Sequence changes in a minibinder against a bacterial pyridoxamine 5'-phosphate oxidase N-terminal domain-containing protein

Target sequence: MTEKMKEIMSYLQECNNFFLATVENDKPFVRPISVLCEHNDKLYFVSSNHKLVYNQIKANGNVEICGMNTHGSWIRINGKVVEDESREARIAIMDSDIDVISSVYSKEDDVMPAFYFESGTVRLCSAKGENKVIDL

Starting binder sequence: SEKTAEERFRNAAGFLEEAVPVLEKLAKDRSPASREEALRQLLAAIRKYLGEKIYEKFEGADLRRAIKAVFTVAILADIPLPFYLYFQ

Computed backbone of the complex, before any changes:
Amino acid sequence: MTEKMKEIMSYLQECNNFFLATVENDKPFVRPISVLCEHNDKLYFVSSNHKLVYNQIKANGNVEICGMNTHGSWIRINGKVVEDESREARIAIMDSDIDVISSVYSKEDDVMPAFYFESGTVRLCSAKGENKVIDL
Amino acid sequence: SEKTAEERFRNAAGFLEEAVPVLEKLAKDRSPASREEALRQLLAAIRKYLGEKIYEKFEGADLRRAIKAVFTVAILADIPLPFYLYFQ
Repeated sequence: MTEKMKEIMSYLQECNNFFLATVENDKPFVRPISVLCEHNDKLYFVSSNHKLVYNQIKANGNVEICGMNTHGSWIRINGKVVEDESREARIAIMDSDIDVISSVYSKEDDVMPAFYFESGTVRLCSAKGENKVIDL
Repeated sequence: SEKTAEERFRNAAGFLEEAVPVLEKLAKDRSPASREEALRQLLAAIRKYLGEKIYEKFEGADLRRAIKAVFTVAILADIPLPFYLYFQ
């Protein structure tokens, strides 16, 4: 994991929840997500087994993730995501986060689609007006 | 040996039915005693609905990790929660 990614992950671990914005026919859609992790120096998240979100991302990979900590600071990750269908990515996501994921899914069911940011920017914001921009 | 998708969904729903009231009570009383009781109740719910193997991975977990488990189950199972709970 690069120093850049270590810094990004340090901010992400301060957030309890994340919100994923997607696009469909020039219209925005948003919902909560909770799984956001690092694998092979890339930022990954999983789509729920919900066809709407999956189809939106497959048709238009431009997304934004927003997360806020309990102190009013927030992080915005904007970029283009692509699906990673590899078993290694799915295992890394399950190992890097909540053991609870296995209670909702099993290895032998349809797998959770995994997406990573192929490109994008991370913006760090606070009530003090600080802005830091990190390119992915 | 592996639970079906329907069984896992029922367990997720049962877990949330028990866990959400704990979070709602915690939102009204954030004292150390209330936080300690909430942790105990969430860990018990994890054990009851998600199983012994998962419970063992939460041994020694703090309240933040237990609360995150509630939100993760809800999100992955596509079961909506009162939105104000996400901002605790």

The site on this pyridoxamine 5'-phosphate oxidase N-terminal domain-containing protein takes in the target's Gln13 to Asn17, Phe19, Pro32 to Ser34 and Asp99 to Tyr105. The starting binder lays its fourth helix across this surface, with its other helices contributing at the edges. All structures and binding outcomes here are computed by a model, and none is measured.

Each mutant is built on and compared with the template, meaning the best design so far. Changes are always in the binder.

Mutant 1. I75R replaces a helix 4 isoleucine that rests against the target's Pro32, Ile33 and Ser34. The mutant is a poorer predicted binder, and the model cannot place it on the target with confidence. A long, charged side chain probably cannot settle into this snug, largely nonpolar spot. The starting design remains the template.

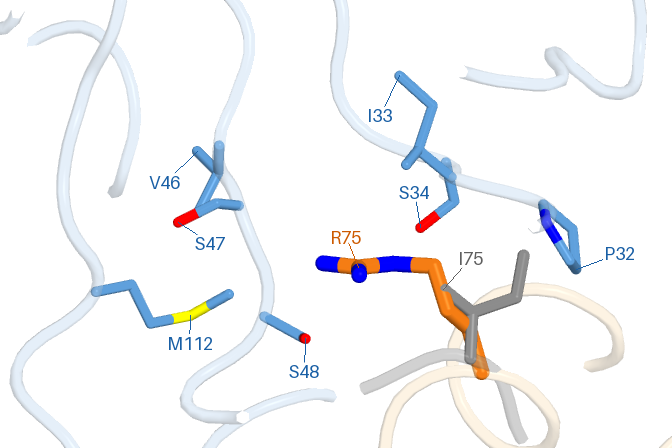
I75R beside target Pro32, Ile33 and Ser34, with the old side chain in gray, the new one in orange and target residues in blue. Each close-up shows one of several predicted models, with close polar atoms joined by dashes; some don't hold up in repeat predictions, and the text doesn't count them.

Mutant 2. R65Y removes a helix 4 arginine that forms a salt bridge with target Asp99. Predicted affinity is about the same, and the template stays. The tyrosine hydrogen-bonds to Asp99 and to the backbone of target Asp97. These bonds may make up for the lost charge pair, or the pair may have contributed little.

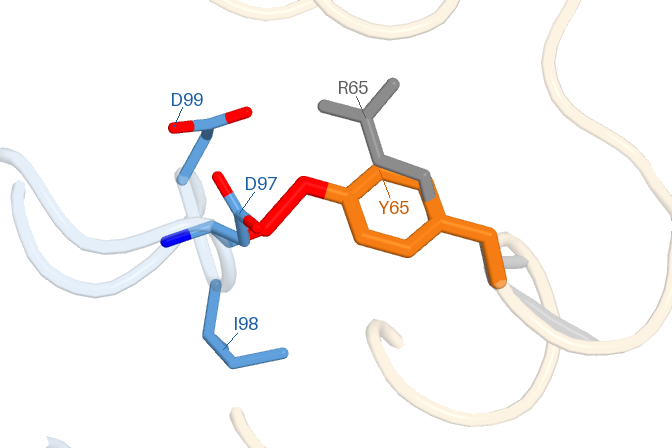
R65Y with target Asp97, Ile98 and Asp99.

Mutant 3. R65A shortens the same arginine, the partner of target Asp99, to a methyl group. The mutant scores level with the template and is not kept. Alanine only grazes target Ile98 and offers no replacement bond, which suggests that the salt bridge is dispensable in this design.

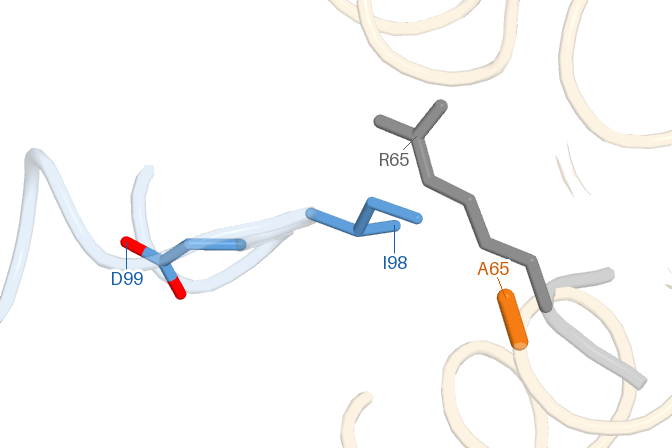
R65A with target Ile98 and Asp99.

Mutant 4. R8L is combined with A77G. Arg8, in helix 1, lies against target Ser103, Val104 and Tyr105, hydrogen-bonds to the Val104 backbone and pairs with Asp109; Ala77, in helix 4, just reaches Val104. Predicted binding is essentially unchanged, so neither change is retained. Leu8 only brushes target Ser106, and Gly77 has no persistent contact. The arginine's contacts seem to matter less than their extent suggests, though it is not tested alone.

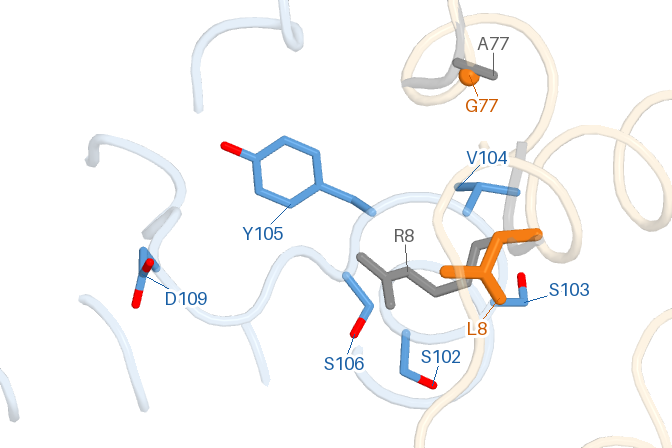
R8L and A77G near target Ser103, Val104, Tyr105, Ser106 and Asp109.

Mutant 5. A5K alters a helix 1 residue with no lasting target contact, while K57R alters a helix 3 lysine that lies against target Asp99 and forms a salt bridge with it. The pair performs much like the template in silico and is set aside. Lys5 skims target Asn49 and Asp110, and Arg57 stays against Asp99, now bonding to its backbone. Trading one polar contact for another at this edge probably makes little difference.

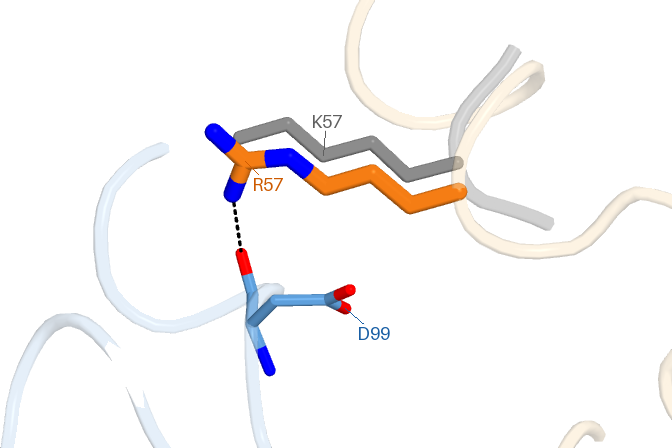
K57R with target Asp99.

Mutant 6. R64Q comes with Q88M. Arg64, in helix 4, hydrogen-bonds to the backbone of target Gln13, Glu14 and Cys15, leans on Glu14 and also bonds to Asn16. The terminal Gln88 bonds to Asn16 through its own backbone. This mutant is predicted to bind better and becomes the template.

Gln64 keeps the bonds to the Gln13 and Glu14 backbone, and Met88 lightly touches target Asn16 and Thr70. Binder Lys68 and Phe71 now pack against Asn16. A shorter polar residue at 64 may let the helix sit closer, but either change could account for the gain.

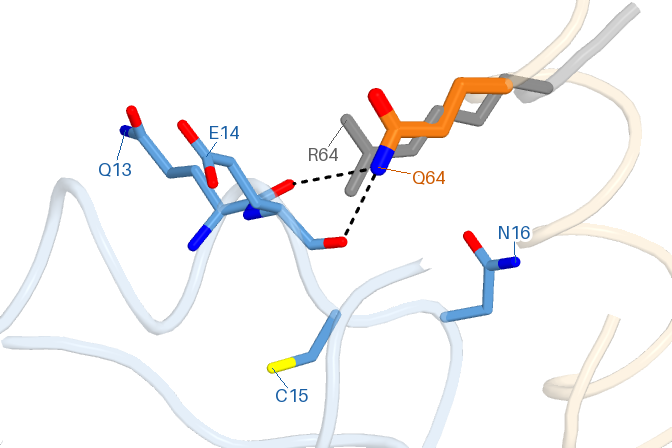
R64Q with target Gln13, Glu14, Cys15 and Asn16.

Mutant 7. R65K replaces an arginine that, in the new template, has no consistent contact with the target. Predicted affinity holds steady, and the template is unchanged. The lysine forms a salt bridge with target Asp99, but as with the earlier changes here, that bridge does not appear decisive.

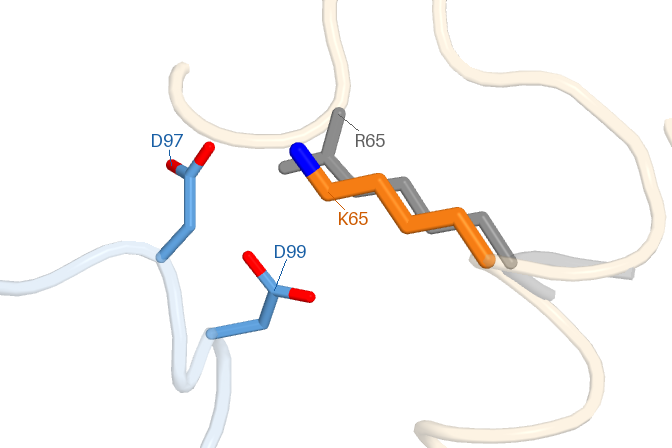
R65K with target Asp97 and Asp99.

Mutant 8. Q64M and L76I both fall in helix 4. Gln64 bonds to the backbone of target Gln13 and Glu14, and Leu76 nestles among target Val35, Ile101, Val104 and Tyr105. The mutant underperforms in silico and is dropped.

Met64, whose side chain cannot donate hydrogen bonds, merely brushes target Asn16. Ile76 loses Val35 but keeps its other neighbors and adds a backbone bond to Tyr105. Binder Ile54 and Phe71 also stop packing on target Ser103 and Asn16, respectively. The lost bonds at 64, the different branching at 76, or both may be responsible.

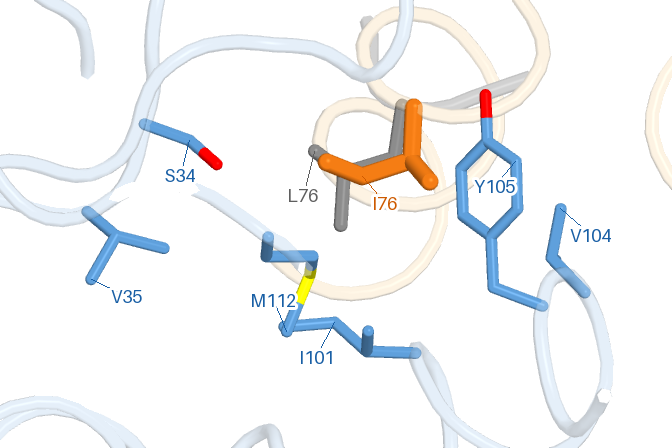
L76I among target Val35, Ile101, Val104 and Tyr105.

Mutant 9. K53E reverses the charge of a helix 3 residue with no regular target contact, and F71L replaces a helix 4 ring lying on target Asn16 and Asn17. Predicted affinity increases, and both changes enter the template.

Leu71 covers the same asparagines, while Glu53 stays clear of the target. Binder Thr72 gains packing on target Ser34, and binder Phe83 on target Phe19, although binder Tyr86 loses its backbone bond to Asn17. The smaller leucine may let its neighbors settle in, but an effect of the charge reversal cannot be excluded.

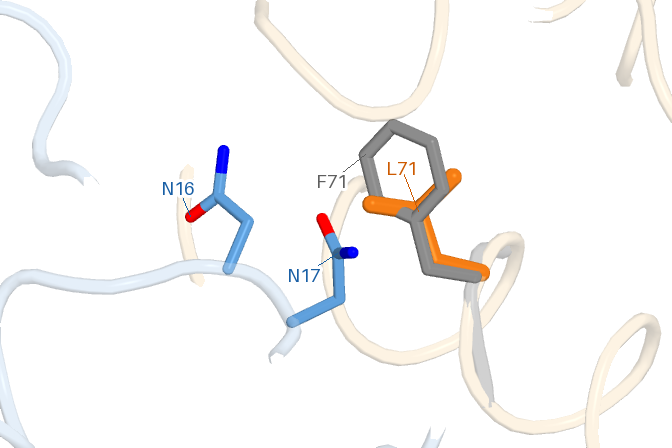
F71L with target Asn16 and Asn17.

Mutant 10. I67V trims a helix 4 isoleucine that makes only glancing contact with target Asn16. The mutant scores below the template and is discarded. Valine touches Asn16 just as lightly, so the contacts do not explain the loss. The missing methyl group may support packing within the binder.

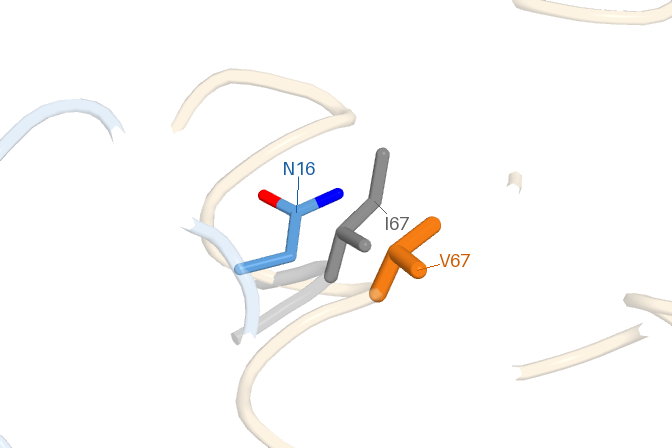
I67V with target Asn16.

Mutant 11. L81I affects the loop after helix 4, where the leucine has no sustained contact with the target. The result is a better predicted binder, which takes over as the template. Ile81 also stays off the target, but nearby binder Asp78 now packs against target His50. The effect is presumably indirect, perhaps because the β-branched side chain shapes the loop differently.

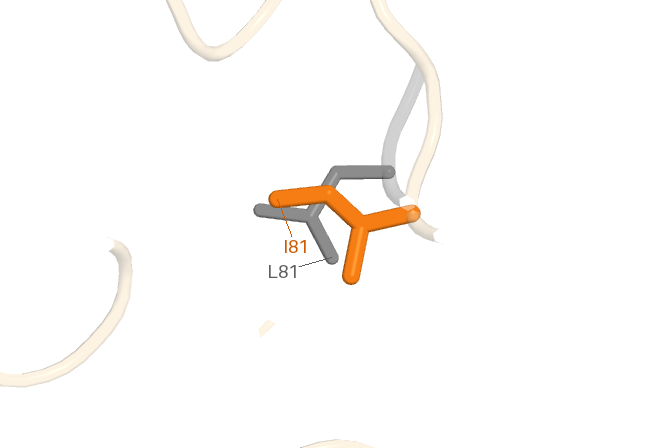
L81I, with no target residue close enough to be drawn.

Mutant 12. Q64Y and D78Y put tyrosines at two polar positions. Gln64 hydrogen-bonds to target Asn16 and the backbone of Gln13 and Glu14, while the loop residue Asp78 lies against target His50 and bonds to it. Predicted affinity decreases sharply, and the template stays.

The model finds no reliable binding arrangement, so the new contacts cannot be read. A bulky ring may crowd either site and disrupt its hydrogen bonds, but the two changes cannot be separated.

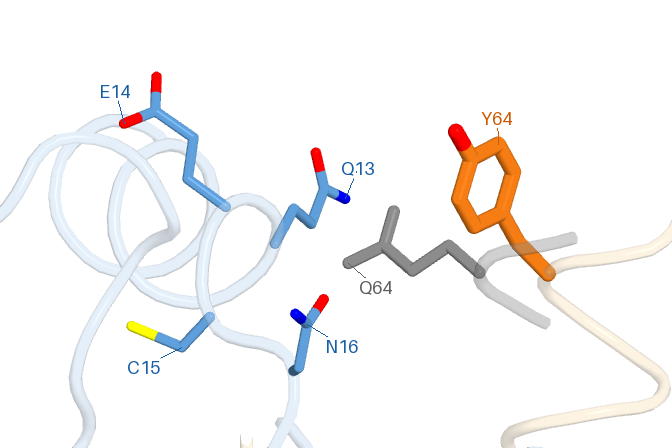
Q64Y with target Gln13, Glu14, Cys15 and Asn16.

Mutant 13. A77W greatly enlarges a helix 4 residue that just reaches target Val104. The mutant is predicted to bind about as well as the template and is not carried forward. Trp77 packs on Val104, but binder Leu76 loses its packing on target Ile101 and Tyr105, and binder Leu50 shifts from target Ser103 to Val100. The added contact seems to be offset by the displacement of its neighbors.

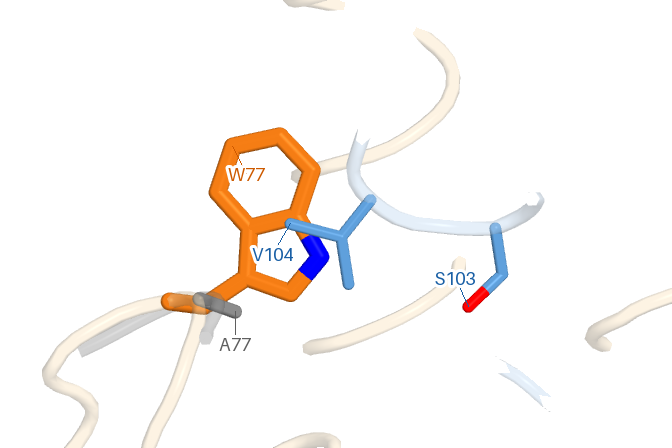
A77W with target Ser103 and Val104.

Mutant 14. I75V and F83L shrink two nonpolar residues. Ile75 sits on target Pro32, Ile33 and Ser34, and Phe83, in helix 5, sits on target Phe19 and Pro32. The mutant is predicted to bind worse, and neither change is kept.

Val75 retains the same neighbors, whereas Leu83 loses Pro32 and hardly reaches Phe19. Binder Lys68 also loses its bond to the backbone of target Gln13. Thinner coverage of this nonpolar patch is a likely cause, with the share of each change unknown.

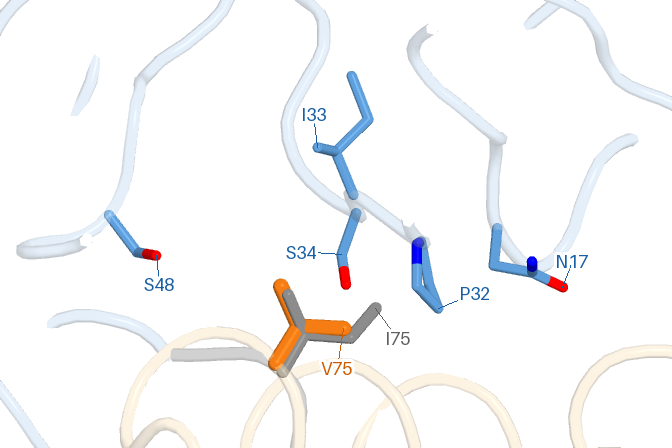
I75V with target Pro32, Ile33 and Ser34.

Mutant 15. A69F enlarges a helix 4 alanine resting on target Val100, and F83Y adds a hydroxyl to the ring against target Phe19 and Pro32. This pair scores below the template, which is retained.

Both new residues keep their predecessors' partners. However, binder Phe58 comes off Val100, binder Leu76 comes off target Tyr105, and binder Arg8 loses its bond to the target's Val104 backbone. Phe69 may wedge this side of the interface apart, though the hydroxyl at 83 could also carry a cost.

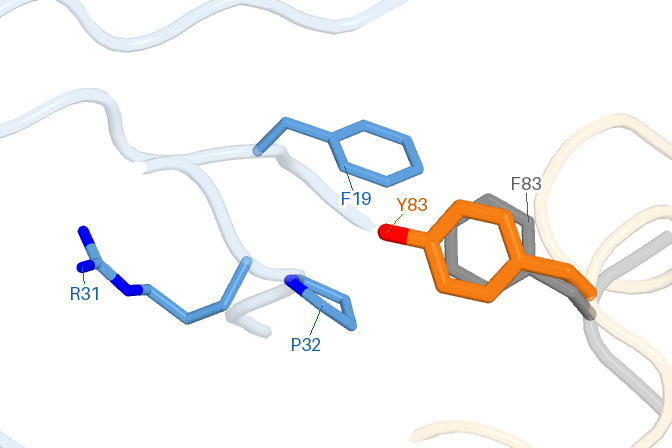
F83Y with target Phe19, Arg31 and Pro32.

Mutant 16. R65K is now made in a template whose Arg65 forms a salt bridge with target Asp99. The mutant outperforms the template in silico, and the change is kept. Lys65 preserves the bridge, and binder Ala77 now packs on target Val104. Since the same change is neutral in mutant 7, the benefit appears to depend on the surrounding sequence, perhaps through a subtle shift of helix 4.

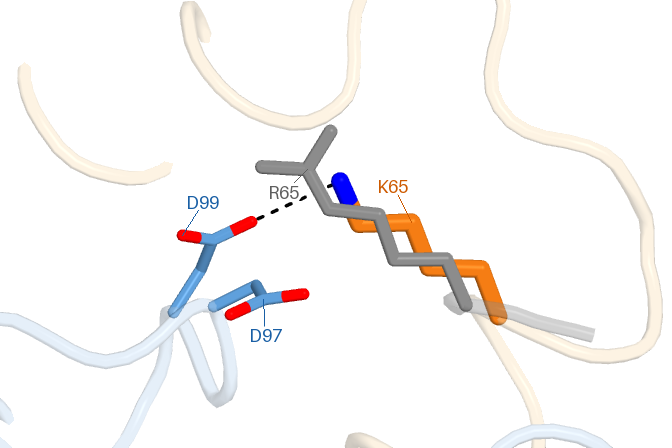
R65K beside target Asp97 and Asp99.

Mutant 16 is the best design overall, carrying K53E, R64Q, R65K, F71L, L81I and Q88M. It is predicted to bind far better than the starting design, and its interface is modelled with confidence.

Final binder sequence: SEKTAEERFRNAAGFLEEAVPVLEKLAKDRSPASREEALRQLLAAIRKYLGEEIYEKFEGADLQKAIKAVLTVAILADIPIPFYLYFM

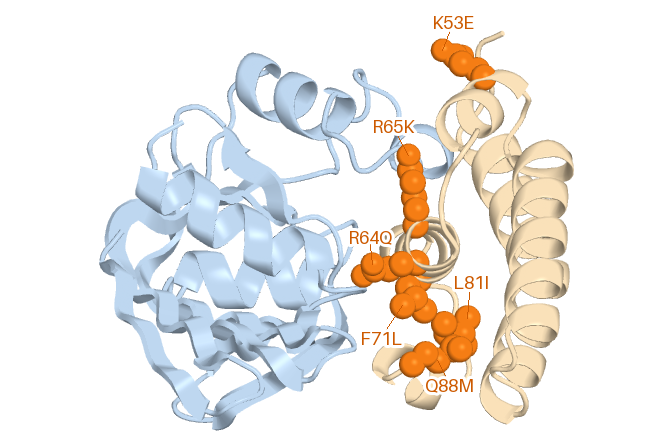
The whole final complex, with the target in pale blue, the binder in pale orange and side chains that differ from the start as orange spheres.

For this target, the predictions favor a central helix with closely fitted nonpolar side chains. Binder Ile75 covers target Pro32 to Ser34, Leu76 sits among Val35, Ile101, Val104 and Tyr105, and the small Ala69 meets Val100. From helix 5, binder Phe83 adds an aromatic face against target Phe19 and Pro32.

Along target Gln13 to Asn17, the favored design offers a hydrogen-bonding glutamine at binder position 64, lysine at 68 and leucine at 71. Isoleucine is preferred at 67 and 81, despite little or no direct contact. Binder position 65, opposite target Asp99, tolerates varied side chains, with lysine favored only in the final sequence context.

The predictions argue against arginine at binder position 75 and against shortening Ile67, and extra bulk at 77 brings no gain. On the less certain evidence of paired changes, they also disfavor methionine or tyrosine at 64, isoleucine at 76, large rings at 69 or 78, tyrosine at 83, and smaller side chains at 75 and 83.